The starting design is a nanobody that sits with all three CDR loops against a patch of helices, strands and loops on its target, large ribosomal subunit protein uL10 from Desulfotalea psychrophila. Every structure and binding verdict here comes from computation rather than experiment. Residues are numbered sequentially along each chain, not by an antibody scheme.

Target: MNRDDKAALVSQLNDSFGRAKLSVVADYCGLKVSELQQIRIELKGCDSEIRVAKNTLLKRAADGTGTAVLADDFTGTTAVITSYSDPVGPAKVLTQFAGGHEKFVIRSAALEGEKIGVDRLEALAKLPSREVLLGQLLSTWNNVPTGLVRVLSGVPRTFVYGLQALKDQKEQEGK

Starting design: EVQLVESGGGLVQAGGSLRLSCVASGIISDDLLMAWYRQPPGNERDWVATIFDGNTDYADSVKGRFTVSRDNAKNTLYLQMNSLEPEDTATYYCWDFFFDIWGQGTLVTVSS

The two are predicted to dock like this:
């Protein structure tokens, strides 16, 4: 492969790493190609990609991105996962897959540029989905904290005002 | 834009040999995981062989008879098929994991 082809691969990887909200580094030594295809399909369901490339390309591509904090983990038989939206879905897929496939070992992750370990990735995987959180707010109104509403960032201001109005109504009725 | 084109298929008698080629256009690298699959008539697509970074792996049904290799100067993936059996009759596809792209396939028919 000539230098122009490697530069183009590095550029594609760099773009993915720059857009990623969650990056995960895993060892896949001994995993069957059918298992790699399986996890790819599951990751596509949560706006995520899995890539395999030589570690020198991965290191070059990570430079200048939030994924750079993982550069020391690009060793051996490395797969890199990038996720572009809500990190809970891919965290669930990866931790469940690793639990069912001992050859797939998660090394580390970067969440919004902060390096995190496997324990924190597993904790992330246990969070309720955004839809479940919204459902819990509507059904268990009495103790909804302001911080929880802000964590659901991207919720329209009109919806937040509606939740507050419903809370006020329920408190009146419950007393 | 990367495209894969298979060639080298055809009709061969049992016990014979064929060499399939998969030529990549655009971006390709020996740094990438590539594979051969085959689809027998009326059946699902089955994995045949994988190559990445000089390491190769094979389905049990073809182990010892088929050899996957790569010529990086020609951007070409090869499948050398020896001791062919009628059960090897299929359309053979090459596949690239990084880009998740398939070729159009090349038909291999093994007569008894």
């Amino acid at each position: 492969m000539n230098r122009d082809d490697k530069a183009a691969l590095v550029s594609q990887l760099n773009d993915s790493f720059g857009r990623a909200k969650l990056s995960v580094v895993a060892d896949y030594c001994g995993l069957k190609v059918s298992e790699l295809q399986q996890i790819r399909i599951e990751l596509k369901g949560c706006d995520s990609e899995i890539r395999v490339a030589k570690n020198t390309l991965l290191k070059r591509a990570a430079d200048g991105t939030g994924t750079a904090v993982l550069a020391d983990d690009f060793t051996g038989t490395t797969a890199v996962i990038t996720s572009y939206s809500d990190p809970v879905g891919p965290a669930k897929v990866l931790t469940q897959f690793a639990g069912g496939h001992e050859k797939f070992v998660i090394r580390s992750a970067a969440l919004e540029g902060e390096k995190i370990g496997v324990d924190r990735l597993e904790a992330l995987a246990k969070l309720p989905s955004r839809e479940v959180l919204l459902g819990q707010l509507l059904s268990t109104w009495n103790n909804v904290p302001t911080g929880l509403v802000r964590v659901l960032s991207g919720v329209p201001r009109t919806f937040v005002y509606g939740l507050q109005a419903l809370k006020d109504q329920k408190e009146q009725e419950g007393k | 834009e990367v495209q894969l084109v298979e060639s080298g298929g055809g009709l061969v008698q049992a016990g014979g040999s064929l060499r399939l080629s998969c030529v990549a256009s655009g971006i390709i690298s020996d740094d990438l995981l590539m594979a051969w699959y085959r689809q027998p008539p009326g059946n699902e697509r089955d994995w045949v062989a994988t190559i990445f970074d000089g390491n190769t792996d094979y389905a049990d049904s073809v182990k010892g008879r088929f050899t996957v290799s790569r010529d990086n100067a020609k951007n070409t993936l090869y499948l050398q098929m020896n001791s062919l059996e009628p059960e090897d009759t299929a359309t053979y596809y090459c596949w690239d994991f990084f880009f998740d792209i398939w070729g159009q396939g090349t038909l291999v028919t093994v007569s008894s």

In CDR3, Trp95, Phe97, Phe98 and Phe99 cover a largely hydrophobic surface running from the target's Val33 to its Leu9, while Asp100 pairs with the target's Arg40 and Lys44. CDR1 and CDR2 bring Asp30, Asp31 and Asp53 to the target's Lys54, and framework residue Trp47 rests on the target's Val33. This design is the current lead at the outset.

## Mutant 1: F97M

The binder's Phe97 lies against the target's Leu36, Arg40, Ile50, Arg51 and Val52, and its backbone hydrogen-bonds to Arg40. With methionine here, predicted binding falls far short of the current lead's. No reliable pose emerges. Methionine is hydrophobic too, so the site probably needs the broad, rigid shape of a ring.

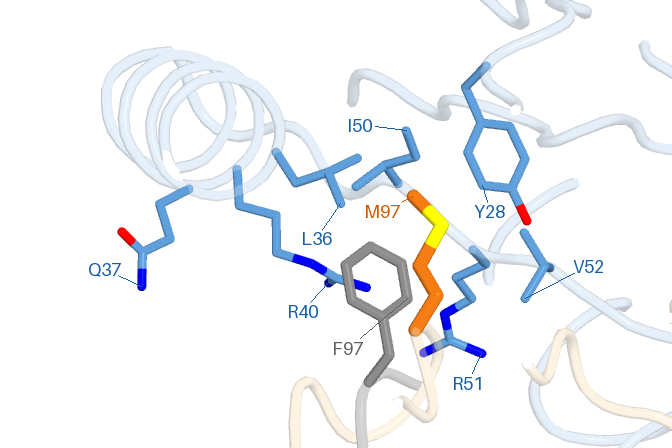
F97M near the target's Leu36, Arg40, Ile50 and Val52, with the old side chain gray, the new one orange and target residues blue. The close-ups each come from a single predicted structure, whose polar contacts are dashed; the text follows the consensus of the predictions, so the two can differ.

## Mutant 2: D100W

The binder's Asp100 forms salt bridges with the target's Arg40 and Lys44. The computed verdict on D100W is much weaker binding, and the model cannot place the nanobody with confidence. A bulky indole is likely a poor substitute for a compact polar group beside these basic residues.

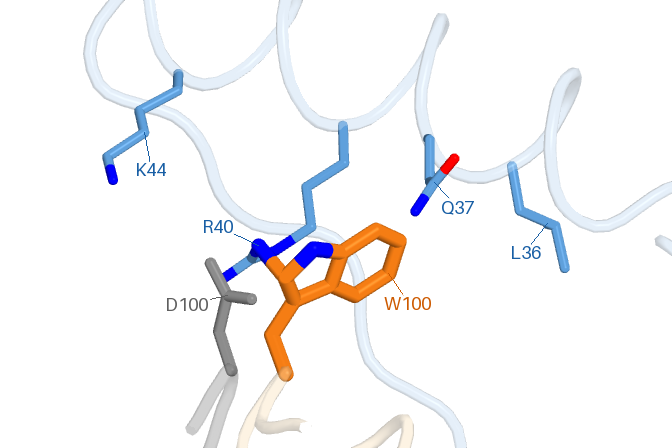
D100W beside the target's Gln37, Arg40 and Lys44.

## Mutant 3: L32N, F98D, D100W

The binder's Leu32 touches the target's Leu9, Phe98 contacts Leu9, Leu13 and Arg51, and Asp100 pairs with Arg40 and Lys44. When all three changes are modelled, the complex is strongly destabilized and has no dependable pose. D100W is already damaging alone, so the cost of the two polar replacements is unknown.

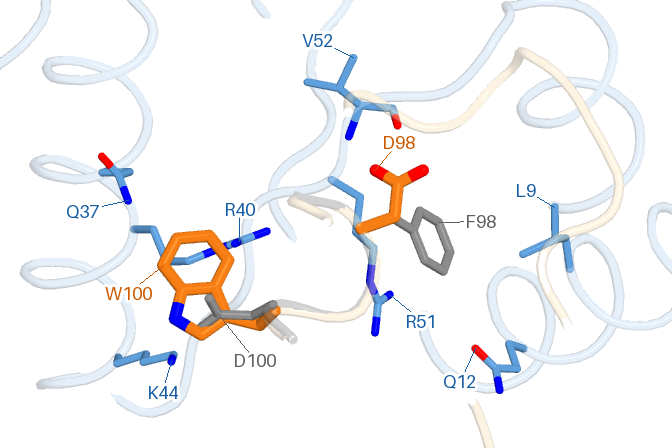
D100W and F98D laid onto the earlier design's pose, near the target's Leu9, Arg40 and Arg51.

## Mutant 4: G26N, I27L, F99T

The binder's Gly26 has no lasting contact, Ile27 leans on the target's Ala8 and Leu9, and Phe99 also meets Leu9. This mutant's predicted binding is far weaker than the current lead's, and its placement is uncertain. Less cover over the target's Leu9 or a loss of glycine's flexibility could be responsible.

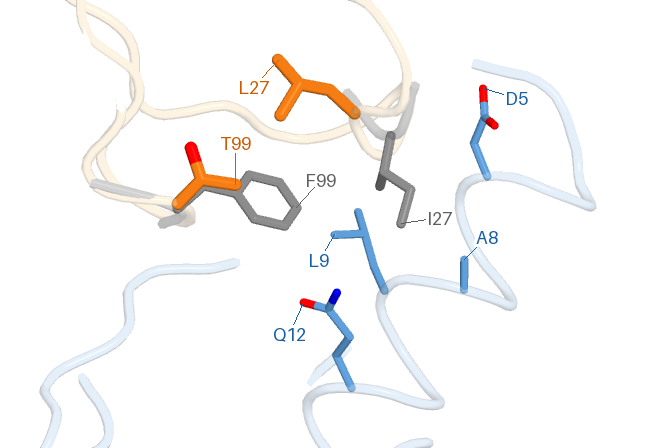
I27L and F99T laid onto the earlier design's pose, by the target's Ala8, Leu9 and Gln12.

## Mutant 5: I28K

Ile28, in CDR1, only grazes the target's Asp5. The computed effect of I28K is favorable for binding, and this mutant becomes the current lead.

The new lysine lies along the target's Met1, Asp5 and Lys6, and its long side chain may suit this polar stretch better. The contacts do not fully explain the gain, however, since it sits near the like charge of Lys6. The binder's Asp31 also loses its salt bridge to Lys6 and its packing on Lys54, and Leu32 loosens from the target's Leu9.

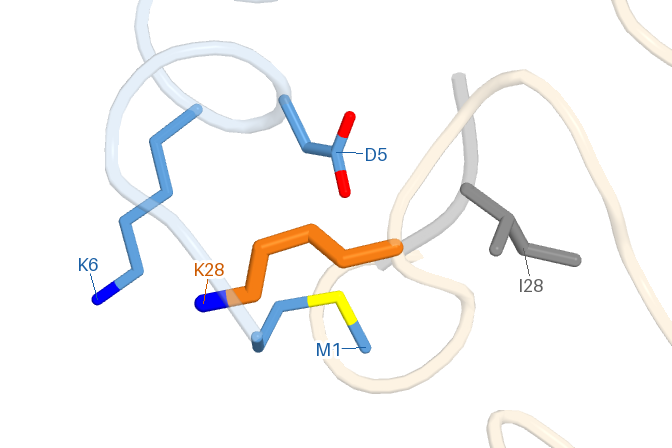
I28K with the target's Met1, Asp5 and Lys6.

## Mutant 6: L32M, W95Y, F97E

The binder's Leu32 now just brushes the target's Leu9, Trp95 covers Val33 and Gln37, and Phe97 sits between Leu36, Arg40 and the Ile50 strand. Together these changes are predicted to weaken binding greatly, leaving no trustworthy pose. Burying glutamate among hydrophobic side chains is a plausible cause, though it is not tested alone.

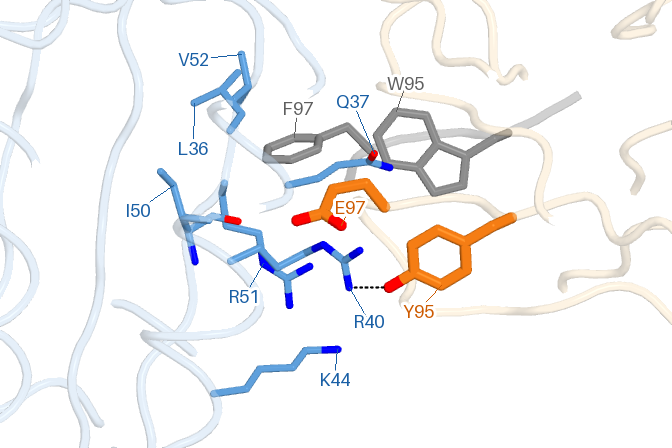
F97E and W95Y near the target's Leu36, Gln37, Arg40 and Ile50.

## Mutant 7: F97N, F98W, D100W

The binder's Phe97 and Phe98 span the target from Leu36 across Arg51 to Leu9 and Leu13, and Asp100 pairs with Arg40. In the model, this mutant badly underperforms the current lead and finds no settled position. Two of the changes echo earlier losses, so it says little about tryptophan at position 98.

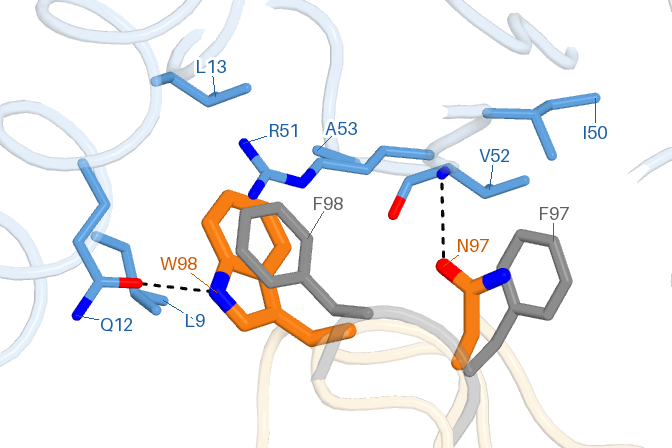
F98W and F97N near the target's Leu9, Leu13, Ile50 and Arg51.

## Mutant 8: D100Q

In the current lead, the binder's Asp100 rests against the target's Arg40 and forms a salt bridge with it. The prediction for D100Q is improved binding, making it the current lead.

Gln100 keeps the packing and hydrogen-bonds to the target's Gln37 and Arg40. Its longer reach and ability to both donate and accept hydrogen bonds apparently make up for the missing charge. Meanwhile, the binder's Phe97 loses its backbone bond to Arg40, and Lys28 eases off the target's Asp5.

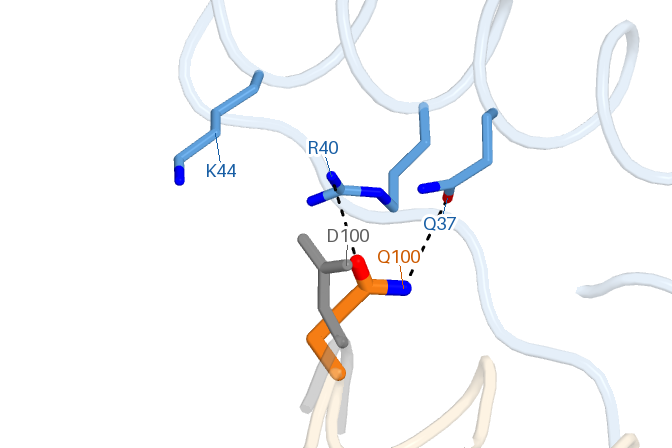
D100Q with the target's Gln37, Arg40 and Lys44.

## Mutant 9: F52L, D57L, F97V

The binder's Phe52 lies over the target's Val52, Ala53 and Lys54, Asp57 skims Lys32, and Phe97 contacts Leu36, Gln37, Arg40, Ile50 and Val52. Modelling these changes leaves the complex far less stable, with no clear pose. Smaller aliphatic side chains may leave gaps where the rings were, but the blame cannot be divided.

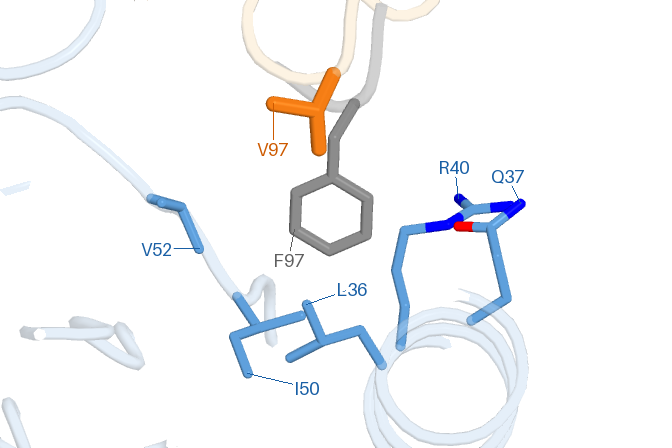
F97V laid onto the earlier design's pose, among the target's Leu36, Arg40, Ile50 and Val52.

## Mutant 10: L33Y

The binder's Leu33 makes only glancing contact with the target's Tyr28, Val33, Leu36 and Val52. With tyrosine in its place, expected binding is much weaker than the current lead's, and no convincing pose appears. The larger ring may be hard to accommodate in this version of the binder, but there are no new contacts to check that against.

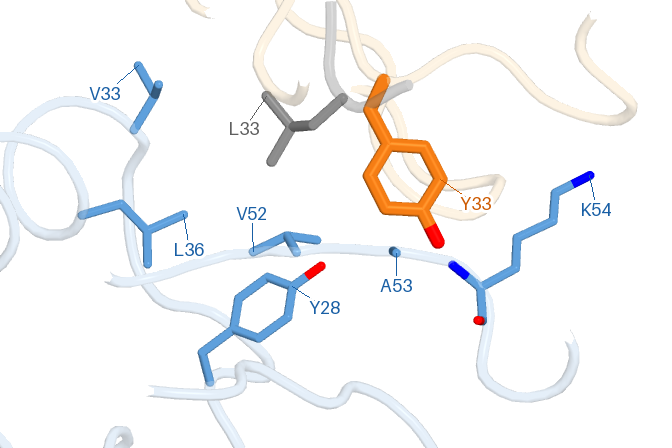
L33Y laid onto the earlier design's pose, near the target's Tyr28, Val33, Leu36 and Val52.

## Mutant 11: K28T, N55E, Q100S

The binder's Lys28 lies against the target's Lys6, Asn55 has no stable partner, and Gln100 hydrogen-bonds to Gln37 and Arg40. The combined effect is computed to be strongly unfavorable for binding.

Thr28 merely grazes the target's Met1, Asn2 and Asp5, Glu55 finds no partner, and Ser100 hardly reaches Arg40. The binder's Phe97 regains its backbone bond to Arg40 but leaves Gln37. The shorter side chains at 28 and 100 probably give up too much contact.

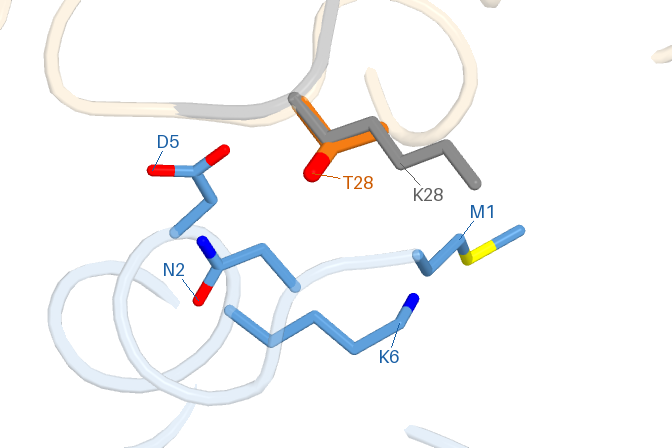
K28T with the target's Met1, Asn2, Asp5 and Lys6.

## Mutant 12: I27V, L33Y, Q100D

The binder's Ile27 rests on the target's Leu9, Leu33 lightly touches the patch around Val33, and Gln100 bonds to Gln37 and Arg40. These changes are predicted to strengthen binding, and all three carry forward into the current lead.

Tyr33 now nestles against the target's Val33, Leu36 and Val52, Asp100 restores the Arg40 salt bridge, and Val27 scarcely reaches Leu9. The binder's Asp57 gains a salt bridge to the target's Lys32, Phe97 recovers its backbone bond, and Lys28 no longer crowds the charge of Lys6.

Alone, L33Y scored far worse, and glutamine earlier beat aspartate at 100, so the changes evidently depend on their context. Perhaps the smaller valine or the restored salt bridge lets the binder settle in a way that admits the tyrosine.

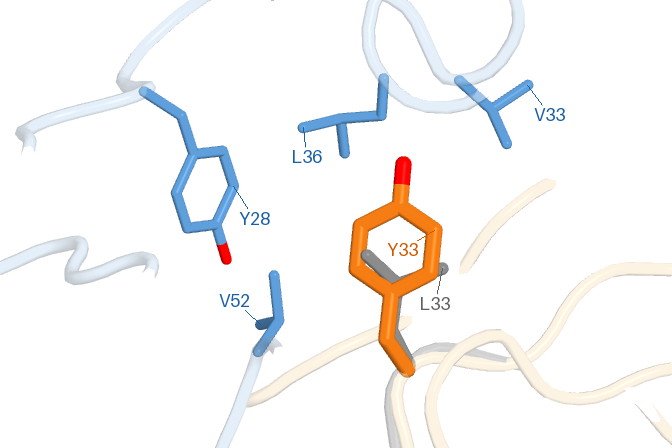
L33Y with the target's Tyr28, Val33, Leu36 and Val52.

## Mutant 13: F98L

The binder's Phe98 contacts the target's Leu9, Gln12, Leu13 and Arg51. With leucine, modelled binding trails the current lead by a wide margin, and the pose becomes unreliable. Leucine probably cannot span the gap between helix and strand, or lie against arginine as a flat ring can.

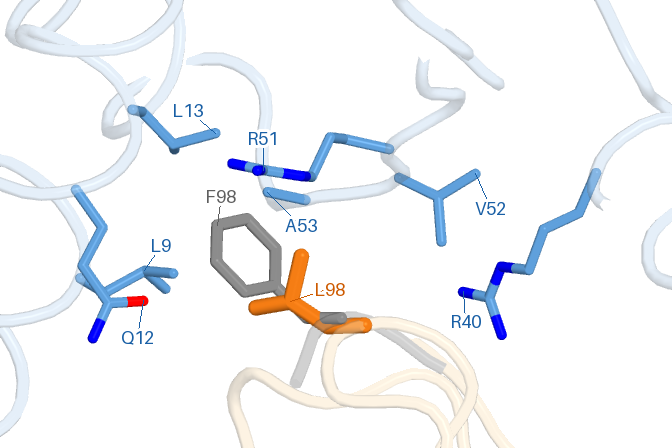
F98L near the target's Leu9, Gln12, Leu13 and Arg51.

## Mutant 14: D30K, D57K, F99Y

The binder's Asp30 holds the target's Lys54 by a salt bridge and a backbone hydrogen bond, Asp57 pairs with Lys32, and Phe99 covers Leu9 and Gln12. The computed call is sharply weakened binding, without a credible pose. Setting lysines opposite lysines likely turns attraction into repulsion, masking any effect of F99Y.

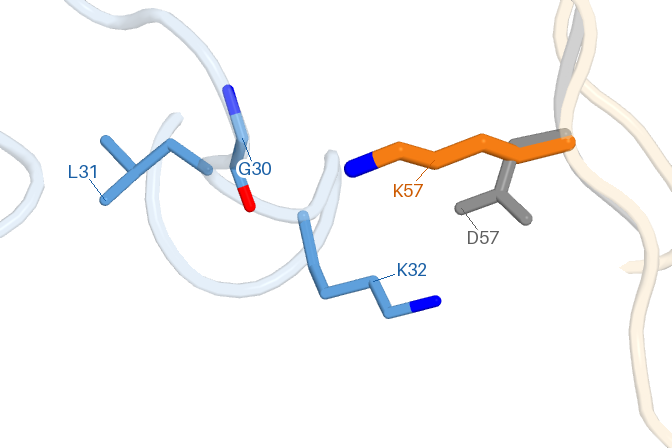
D57K laid onto the earlier design's pose, beside the target's Gly30, Leu31 and Lys32.

## Mutant 15: V27N, D31L, W95Y

The binder's Val27 brushes the target's Leu9, Asp31 pairs with Lys54 and touches Leu57, and Trp95 covers Val33 and Gln37. When these changes are modelled, the complex is heavily destabilized.

The nanobody adopts a different pose, in which Asn27 and Leu31 make no steady contact and Tyr95 hydrogen-bonds to the target's Arg40. Losing the Asp31 salt bridge and the broad indole may release the original arrangement.

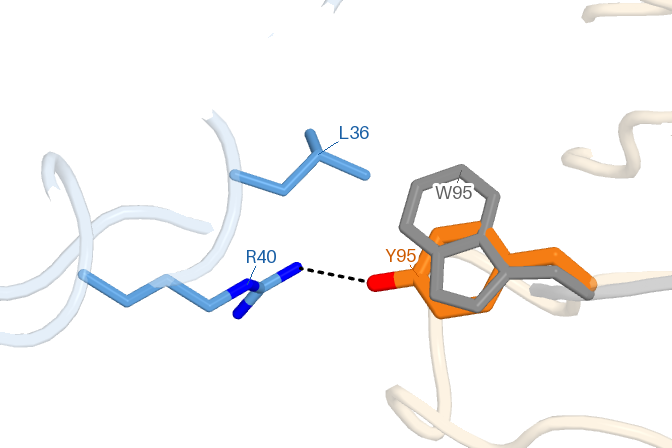
W95Y near the target's Leu36 and Arg40, with the old binder laid onto the new pose.

## Mutant 16: D31Q, F97E, F99H

The binder's Asp31 pairs with the target's Lys54, Phe97 fills the space between Leu36, Arg40 and Ile50, and Phe99 lies on Leu9 and Gln12. Predicted binding here is far below the current lead's, and no firm pose is found. Removing a salt bridge and making two hydrophobic contacts polar could each contribute.

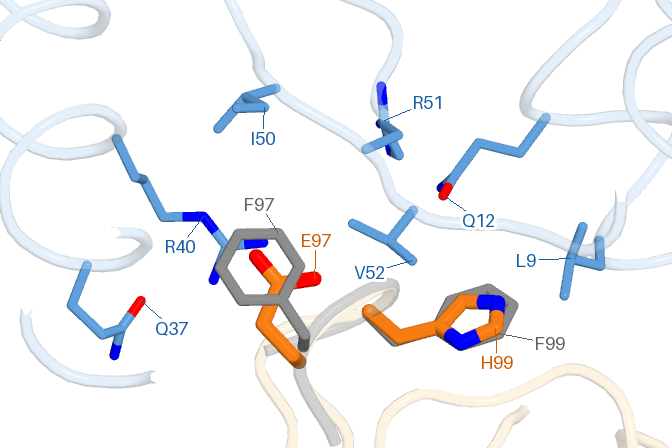
F97E and F99H laid onto the earlier design's pose, near the target's Leu9, Gln12, Arg40 and Ile50.

## Mutant 17: Y33F

The binder's Tyr33 sits against the target's Val33, Leu36 and Val52. Removing its hydroxyl has a strongly unfavorable effect on computed binding.

Phe33 contacts the target's Tyr28 and Val52 instead. The binder's Asp30 and Asp57 lose their salt bridges, and Trp95 comes off the target's Val33. The hydroxyl may help orient the ring in this design, although no hydrogen bond is seen that would explain it.

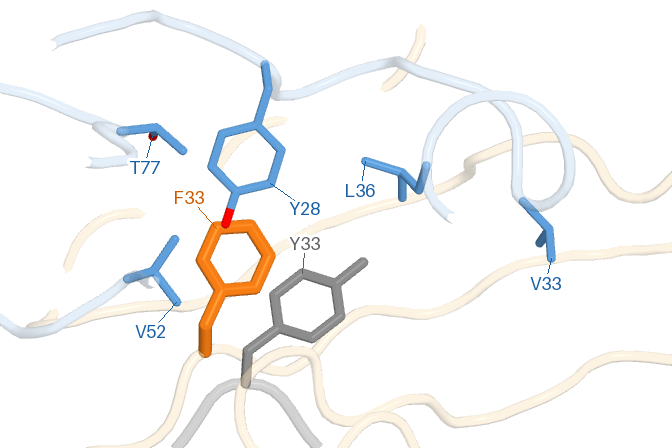
Y33F with the target's Tyr28, Val33, Leu36 and Val52.

## Mutant 18: F52E

The binder's Phe52 lies across the target's Val52, Ala53 and Lys54. F52E is expected to weaken binding severely, and it yields no secure pose. Even with a lysine nearby, this spot seems to need nonpolar cover more than another negative charge.

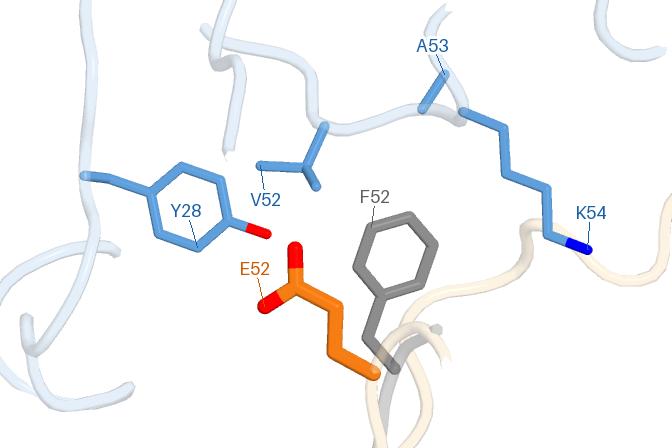
F52E laid onto the earlier design's pose, near the target's Val52, Ala53 and Lys54.

## What this target wants

The best design is mutant 12, which differs from the start by I27V, I28K and L33Y. Its predicted binding is far better than the starting design's, and its interface is modelled with confidence.

Final design: EVQLVESGGGLVQAGGSLRLSCVASGVKSDDLYMAWYRQPPGNERDWVATIFDGNTDYADSVKGRFTVSRDNAKNTLYLQMNSLEPEDTATYYCWDFFFDIWGQGTLVTVSS

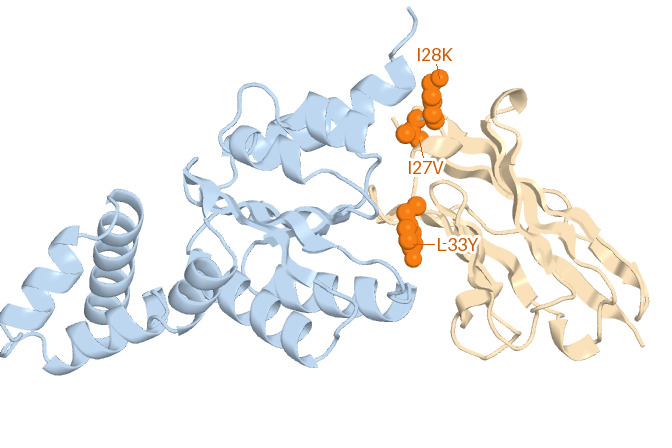
The final complex, with the target pale blue, the binder pale orange and side chains that differ from the start as orange spheres.

The predictions favor an aromatic core. The binder's Phe97 belongs between the target's Leu36, Arg40 and Ile50, Phe98 against Leu9, Leu13 and Arg51, and Phe52 over Val52 and Ala53. Single replacements at each are very costly, even hydrophobic ones at 97 and 98. The binder's Trp47, Trp95 and Phe99 extend this surface, though none is tested alone. Tyrosine is favored over phenylalanine at binder position 33, but it is accepted only alongside I27V and Q100D.

Around that core, the predictions favor acids facing the target's basic residues: Asp30 and Asp31 at Lys54, and Asp57 at Lys32. Binder position 100 suits aspartate or glutamine, depending on context, to engage the target's Arg40, and lysine is preferred to isoleucine at 28. They argue against shrinking or charging the core rings, putting tryptophan at 100, and placing positive charges opposite the target's Lys32 and Lys54.